# Side-chain changes in a nanobody against an archaeal DUF4198 protein

The target, a DUF4198 domain-containing protein from Archaea, possibly one domain of it: MTKIYQGVVGLEIRLDTCQDLAGATSMKIMVQKPDGAEAEWMAAQYNSTMIYYVTVDGDLAESGNYILQSSVEWGNASRHLGESVMLKVYRPYE

The starting nanobody (VHH): DVQLQESGGGLVQAGGSLRLSCAASGSISSFMEVGWWRQAPGKEREFVARIGLRGGTYLADSVKGRFTISIDSAENTLALQMNRLKPEDTAVYYCFAIDHRKYWGQGTQVTVSS

Predicted starting complex, target first:
Amino acid sequence: MTKIYQGVVGLEIRLDTCQDLAGATSMKIMVQKPDGAEAEWMAAQYNSTMIYYVTVDGDLAESGNYILQSSVEWGNASRHLGESVMLKVYRPYE
Amino acid sequence: DVQLQESGGGLVQAGGSLRLSCAASGSISSFMEVGWWRQAPGKEREFVARIGLRGGTYLADSVKGRFTISIDSAENTLALQMNRLKPEDTAVYYCFAIDHRKYWGQGTQVTVSS
Repeated sequence: MTKIYQGVVGLEIRLDTCQDLAGATSMKIMVQKPDGAEAEWMAAQYNSTMIYYVTVDGDLAESGNYILQSSVEWGNASRHLGESVMLKVYRPYE
Repeated sequence: DVQLQESGGGLVQAGGSLRLSCAASGSISSFMEVGWWRQAPGKEREFVARIGLRGGTYLADSVKGRFTISIDSAENTLALQMNRLKPEDTAVYYCFAIDHRKYWGQGTQVTVSS
């Protein structure tokens, strides 16, 4: 089991949208941070159904539970939200 | 800030070919995704092709088998090879790139005459 520690940069996060991403106009990861703050990460296509994001400074600044959810749009107002997943981020030495 | 500049558009007869290029002010290899969109008059912008730098290459169904997307790392350019062009391919073609933000080029006109 590999723990994720707060402040990690360059972590590749992949989410399976379970949808065909052909023609997607927007691919994002919606993020609820441990303190309840919300963010949107611009995602890239990994394969036919999966999206990914590579973390940068500030993205995982807080320890605790991050709730991640894919959001995909196709330009006809079609939108799909994936299943929520939890990413636990640890304080140093925990 | 990242700047993207398209080139290579023009007028071509149906059945012909064009090659579009997109130059980036930053390293193309540093993005998570690069690609091409197009917009025909009176229509919404539509996806053409993308490369996920940690994943693969994906093309819209309407252009599969006719278009090829590629990166030239030495020249720091993204290319779109367009073969067997049809009048319905007529559009302004936009280069795009994603790192944490989405960047768009100014666009280059492609006109395919019958």

The site combines strand residues of the target (Glu12, Arg14, Thr25, Met27, Met42 and Tyr52 to Val54) with loop residues (Ala24, Ala43 to Asn47, and Val56). All three of the nanobody's CDR loops and part of its framework meet this surface. Numbering is sequential along each chain and follows no antibody scheme.

All structures and binding effects here are computed rather than measured, and may be mistaken. Each round mutates the working design, the best nanobody so far, and is compared with it.

Round 1. The mutation p.Arg50Gln replaces a CDR2 arginine that hydrogen-bonds to the backbone of target Leu21 and Ala24, bonds to Gln45 and lies against Met27. Predicted affinity decreases, so Arg50 stays. The model cannot place the variant reliably. Glutamine probably lacks the reach and the hydrogen-bond donors to span these partners.

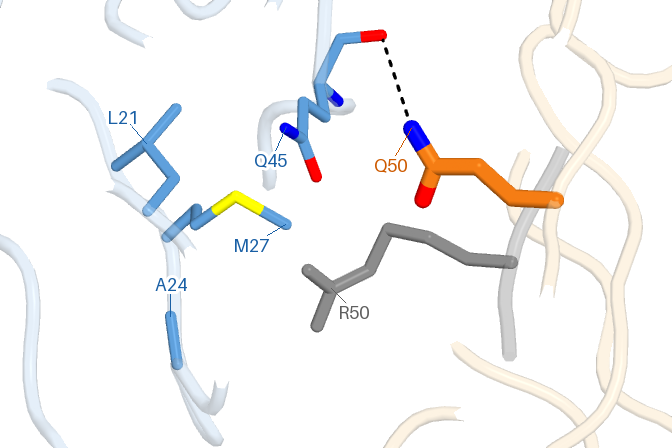
The p.Arg50Gln site, with the old side chain in gray, the new one in orange, and target Leu21, Ala24, Met27 and Gln45 in blue. Dashes in these pictures mark polar contacts in a single prediction; only those that persist from model to model count as bonds in the text.

Round 2. In CDR3, p.Asp99Trp/p.Lys102Leu changes an aspartate with no steady target contact and a lysine that bonds to the backbone of target Thr25 and touches Met42. The variant ranks about level with the working design and is not adopted. Trp99 only grazes target Val56, while Leu102 keeps the Met42 contact without the hydrogen bond. That bond may be dispensable, although the two effects could also cancel.

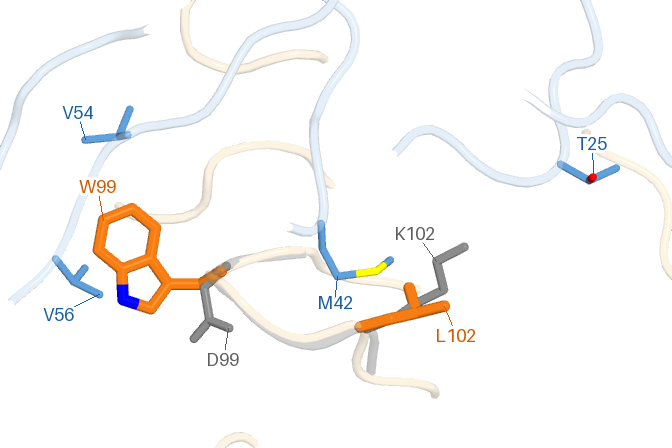
The p.Asp99Trp/p.Lys102Leu pair with target Thr25, Met42, Val54 and Val56.

Round 3. Both mutations in p.Gly52Asp/p.Tyr58Arg fall in CDR2. The glycine brushes target Gln45 and Tyr52, and the tyrosine rests on target Gln45 and Asn47 and bonds to the Tyr46 backbone. The pair is predicted to diminish binding greatly and is dropped. No dependable complex emerges. Burying a charge or losing the ring could each be responsible.

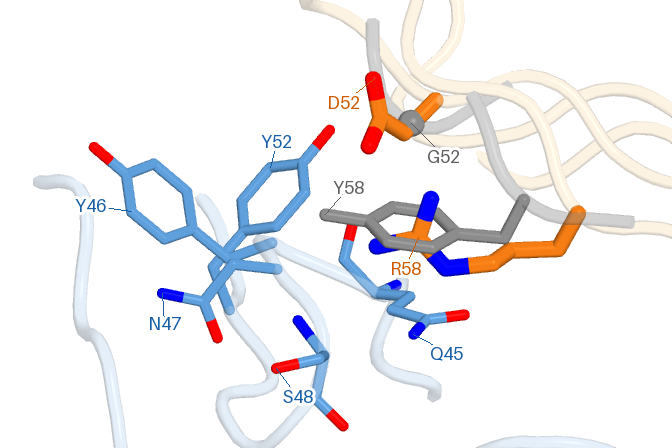
The p.Gly52Asp/p.Tyr58Arg pair with target Gln45 to Ser48 and Tyr52.

Round 4. With p.His100Trp, a larger ring replaces the CDR3 histidine lying against target Tyr53 and Val56. By the model, this variant is far less likely to bind, and His100 remains. Its position on the target is uncertain, but the indole may be too bulky for the space.

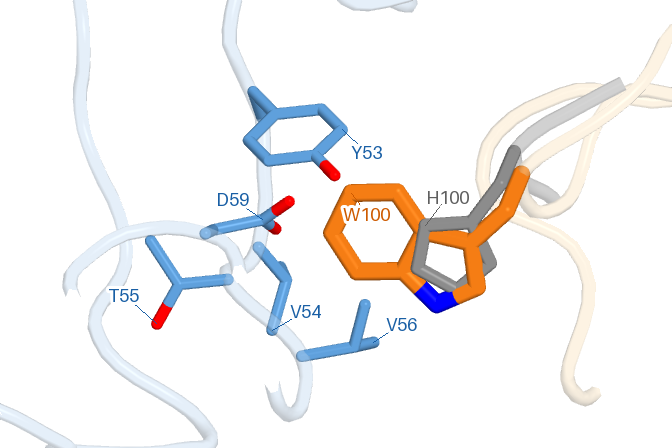
The p.His100Trp variant laid onto the earlier pose, with target Tyr53 to Val56.

Round 5. The pair p.Gly52Leu/p.Arg54Lys alters the glycine beside target Gln45 and Tyr52, and a CDR2 arginine that forms a salt bridge with target Glu12 and meets Tyr52 through packing and a backbone hydrogen bond. It ranks lower and is set aside. The model finds no settled arrangement. Lysine preserves the charge, so leucine's bulk is a suspect, but this round cannot separate them.

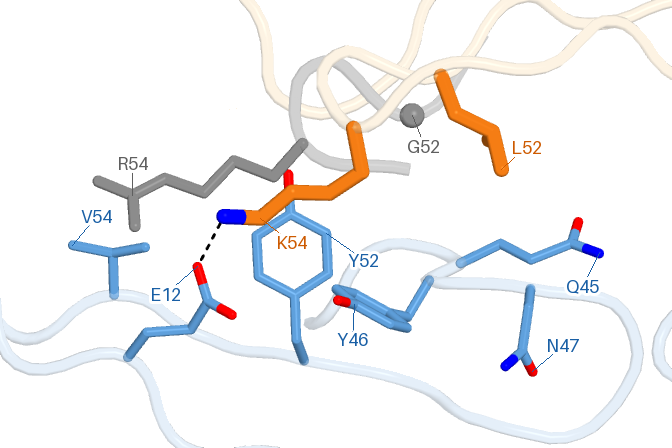
The p.Gly52Leu/p.Arg54Lys pair with target Glu12, Gln45 to Asn47, Tyr52 and Val54.

Round 6. In CDR1, p.Glu33Ser shortens a glutamate that touches target Ala44 and bonds to the Gln45 backbone. Predicted affinity decreases sharply, and Glu33 is kept. The variant cannot be placed with confidence. Serine is probably too short to reach the loop's backbone.

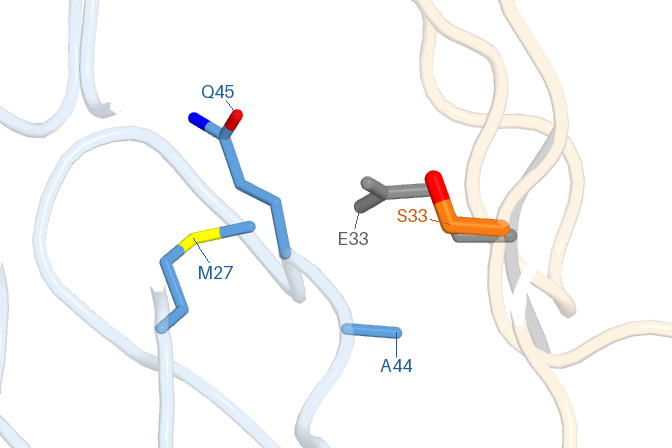
The p.Glu33Ser variant laid onto the earlier pose, with target Met27, Ala44 and Gln45.

Round 7. Here p.Gly52Leu is made alone, at the glycine that skims target Gln45 and Tyr52. It ranks far lower and is discarded, again without a reliable structure. Leucine is thus sufficient for a predicted loss, perhaps because it puts a branched hydrocarbon against a polar backbone it cannot bond to.

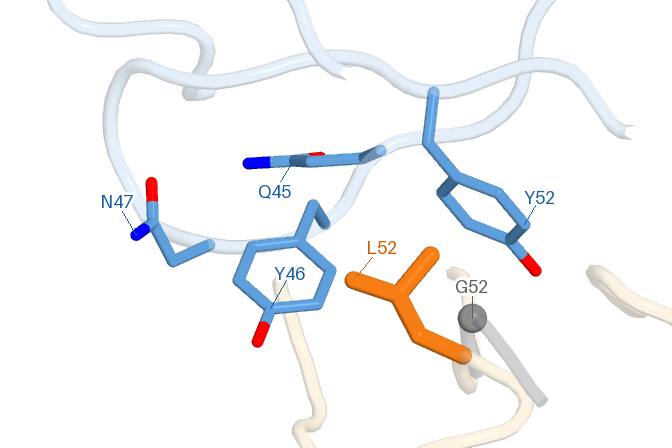
The p.Gly52Leu site with target Gln45 to Asn47 and Tyr52.

Round 8. The mutation p.Tyr58Phe removes the hydroxyl from the ring that rests on target Gln45 and Asn47, a residue also bonded to the Tyr46 backbone. It is predicted to boost binding and enters the working design. Phe58 lies along target Gln45, Tyr46 and Asn47. Binder Gly56 gains a backbone-to-backbone bond with target Tyr46, and binder Leu53 a backbone bond to target Tyr52. The plain ring may let CDR2 settle more snugly.

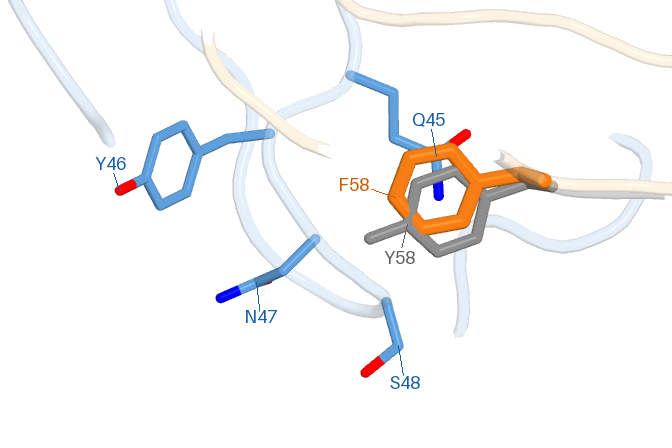
The p.Tyr58Phe site with target Gln45 to Ser48.

Round 9. In CDR2, p.Leu53Arg changes a leucine whose contact is a backbone hydrogen bond to target Tyr52. The variant is less likely to bind, by the model, so Leu53 stays. Arg53 keeps that bond but finds no acidic partner. Binder Met32 gains contact with target Ala43 and Ala44, while binder Arg54 loses its hold on target Tyr52 and Val54 and approaches the like-charged Arg14. In this setting, the added charge seems to unsettle its neighbor for little return.

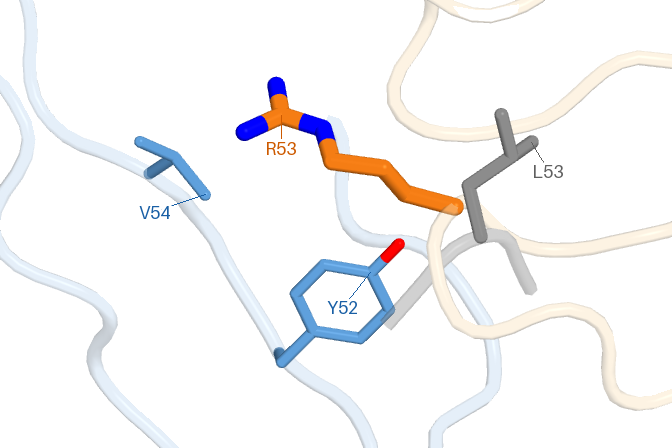
The p.Leu53Arg site with target Tyr52 and Val54.

Round 10. With p.Arg54Phe, a ring replaces the arginine that pairs with target Glu12 and contacts Tyr52 and Val54. Predicted affinity decreases, and Arg54 is retained. Phe54 touches target Glu12, Tyr46 and Tyr52, but the salt bridge is gone, and binder Gly56 and Phe58 lose contact with target Tyr46. Nonpolar packing appears to be a poor substitute for charge pairing here.

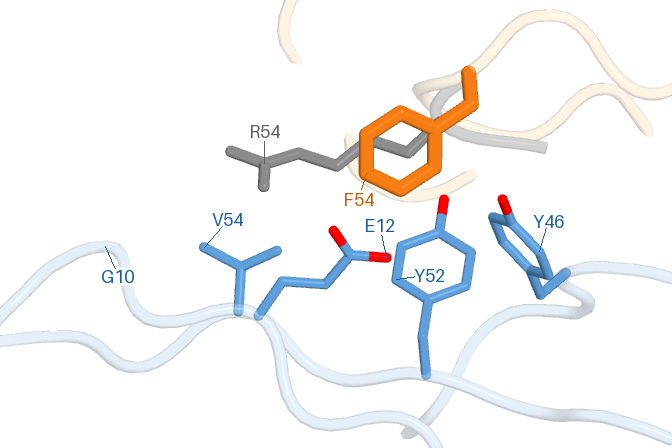
The p.Arg54Phe site with target Glu12, Tyr46, Tyr52 and Val54.

Round 11. The pair p.Glu33Pro/p.Arg54His replaces the glutamate bonded to the target Gln45 backbone and the arginine paired with target Glu12. It ranks much lower and is not kept. The modelled complex is unreliable. Proline cannot reproduce glutamate's bonding, and histidine is short and mostly neutral, so either may contribute.

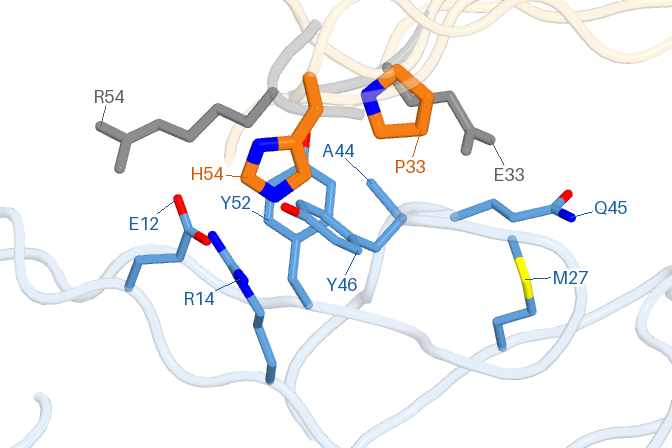
The p.Glu33Pro/p.Arg54His variant laid onto the earlier pose, with target Glu12, Ala44, Gln45 and Tyr52.

Round 12. The mutation p.Gly52Asn puts an amide at the glycine that lightly touches target Gln45 and Tyr52. Predicted affinity increases, and Asn52 joins Phe58 in the working design. Asn52 bonds to the backbone of target Gln45 and Tyr46 and rests against Tyr52. Binder Leu53 now also leans on that tyrosine, while binder Arg54 leaves it for target Tyr46, near Arg14. A neutral amide can both donate and accept hydrogen bonds, which may explain why it suits a place where leucine did not.

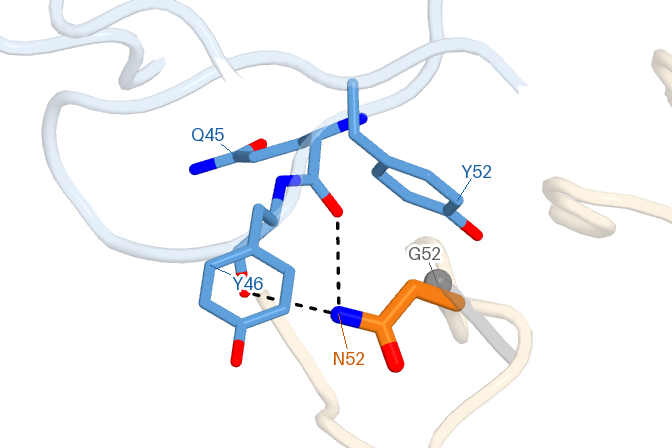
The p.Gly52Asn site with target Gln45, Tyr46 and Tyr52.

Round 13. In p.Phe58Ala, the ring covering target Gln45 and Asn47 is cut back to a methyl group. This is predicted to diminish binding severely, so Phe58 stays. Ala58 scarcely reaches target Gln45, suggesting that the ring's broad face is what this loop needs.

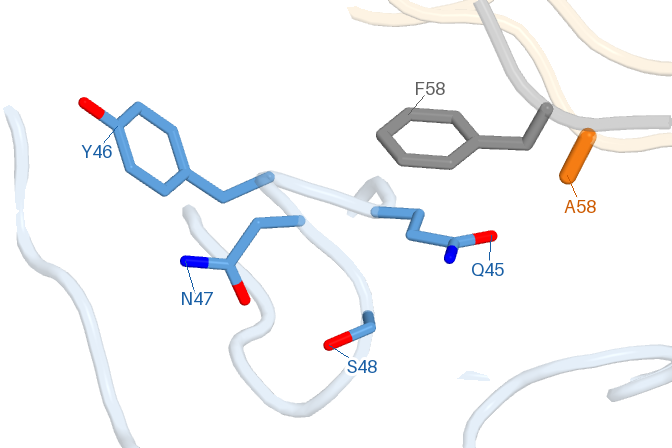
The p.Phe58Ala site with target Gln45 to Ser48.

Round 14. The mutation p.Leu53Pro replaces a leucine that now both leans on target Tyr52 and bonds to it through the backbone. It ranks lower and is dropped. Pro53 makes no lasting target contact, and binder Arg54 loses target Tyr46, although binder His100 gains a bond to the target Val54 backbone. Proline lacks a backbone NH and restricts the loop, either of which could explain the loss.

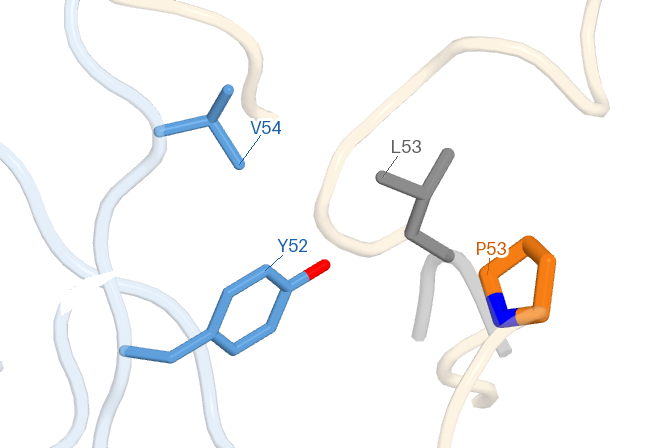
The p.Leu53Pro site with target Tyr52 and Val54.

Round 15. With p.His100Gly, CDR3 loses the side chain that bonds to target Tyr53 and lies against both it and Val56. By the model, binding is much less likely, and the histidine is kept. No trustworthy placement results. Together with round 4, this suggests a spot suited to a modest, polar ring.

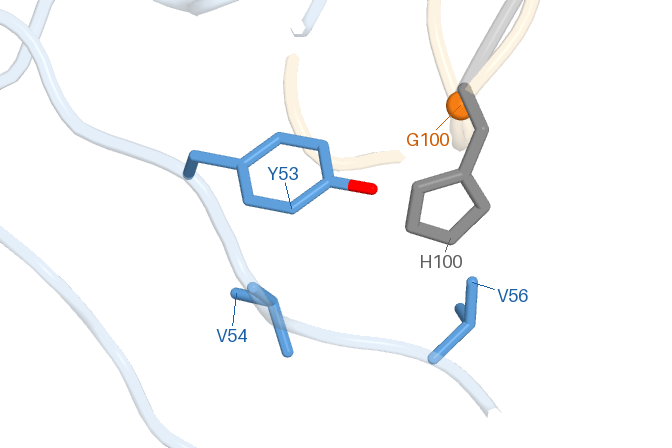
The p.His100Gly variant laid onto the earlier pose, with target Tyr53, Val54 and Val56.

Round 16. The pair p.Arg50Asn/p.Phe58Tyr shortens the arginine bonded to target Gln45 and the Ala24 backbone, and restores the hydroxyl to the ring on target Gln45 and Asn47. Predicted affinity decreases steeply, and neither mutation is kept. Asn50 still bonds to target Gln45 but misses Ala24, and Tyr58 loses target Asn47. Rounds 1 and 8 suggest that both contribute.

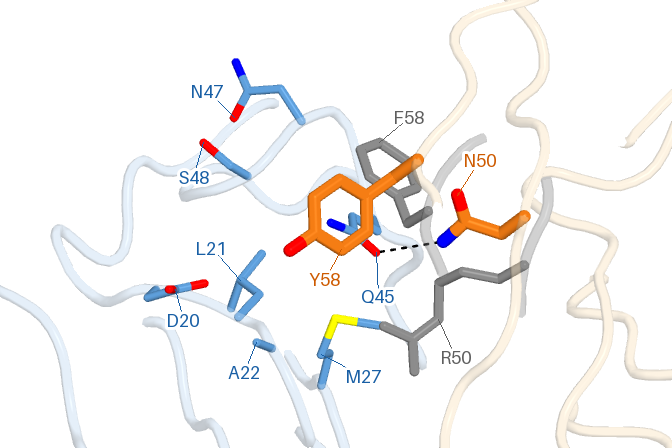
The p.Arg50Asn/p.Phe58Tyr pair with target Leu21, Met27, Gln45 and Asn47.

Round 17. In p.Glu33Ser/p.Phe58Tyr, the same ring changes along with the glutamate that touches target Ala44 and bonds to the Gln45 backbone. The variant ranks far lower and is set aside. Its structure is uncertain. Serine alone was costly in round 6, and Asn52 evidently does not rescue this combination.

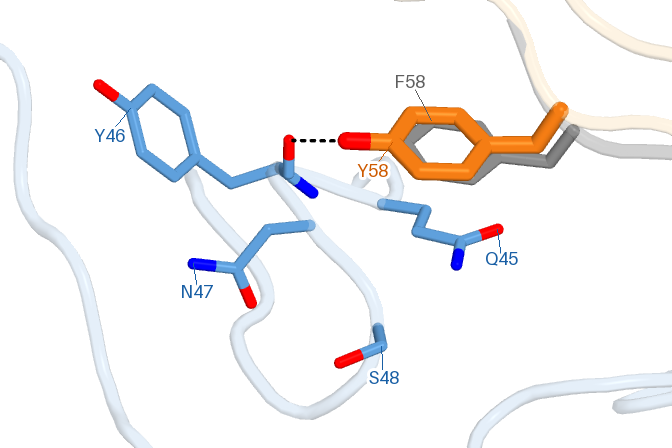
The p.Phe58Tyr site with target Gln45 to Ser48.

Round 18. The pair p.Leu53Arg/p.Ile98Leu changes the CDR2 leucine held against target Tyr52 and a CDR3 isoleucine that just grazes target Met42 and Ala43. It is predicted to boost binding and becomes the working design. Arg53 keeps its hold on target Tyr52, adds Val54 and, unlike in round 9, forms a salt bridge with Glu12. Leu98 settles against target Met42 and Ala44. Asn52 may now orient the loop so that the arginine reaches its partner, but the gain cannot be assigned to either mutation alone.

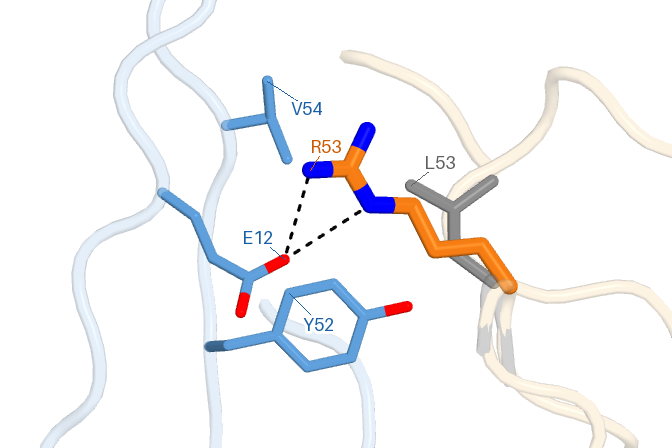
The p.Leu53Arg site with target Glu12, Tyr52 and Val54.

The best design overall carries p.Gly52Asn/p.Leu53Arg/p.Tyr58Phe/p.Ile98Leu. It ranks far higher than the starting nanobody, and its interface is modelled with confidence.

Its sequence: DVQLQESGGGLVQAGGSLRLSCAASGSISSFMEVGWWRQAPGKEREFVARINRRGGTFLADSVKGRFTISIDSAENTLALQMNRLKPEDTAVYYCFALDHRKYWGQGTQVTVSS

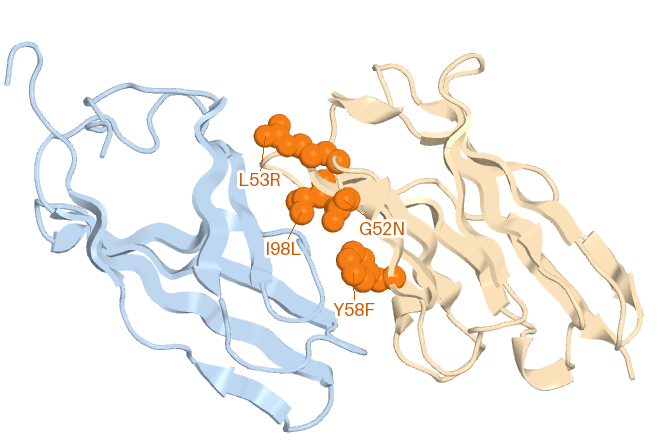
The final complex, with the target in pale blue, the nanobody in pale orange and the changed side chains as orange spheres.

The predictions favor a binder that grips the target's Gln45 to Asn47 loop with CDR2: a long hydrogen-bond donor at binder position 50 that also reaches target Ala24, a small neutral amide at 52, and a phenyl ring at 58. Target Glu12 calls for arginine at binder position 54. Arginine at 53 is favored only in the company of Asn52 and Leu98, the latter covering target Met42 and Ala44.

The predictions also favor keeping binder His100 beside target Val56, and binder Glu33, although the final contacts do not explain its value. Binder Met32, on target Tyr52 to Val54, and Trp37, on target Thr25, complete the interface but are untested. The changes to avoid, by the model, are shorter side chains at binder positions 33 and 50, leucine at 52, proline at 53, loss of charge at 54, a hydroxyl or a missing ring at 58, and either tryptophan or glycine at 100.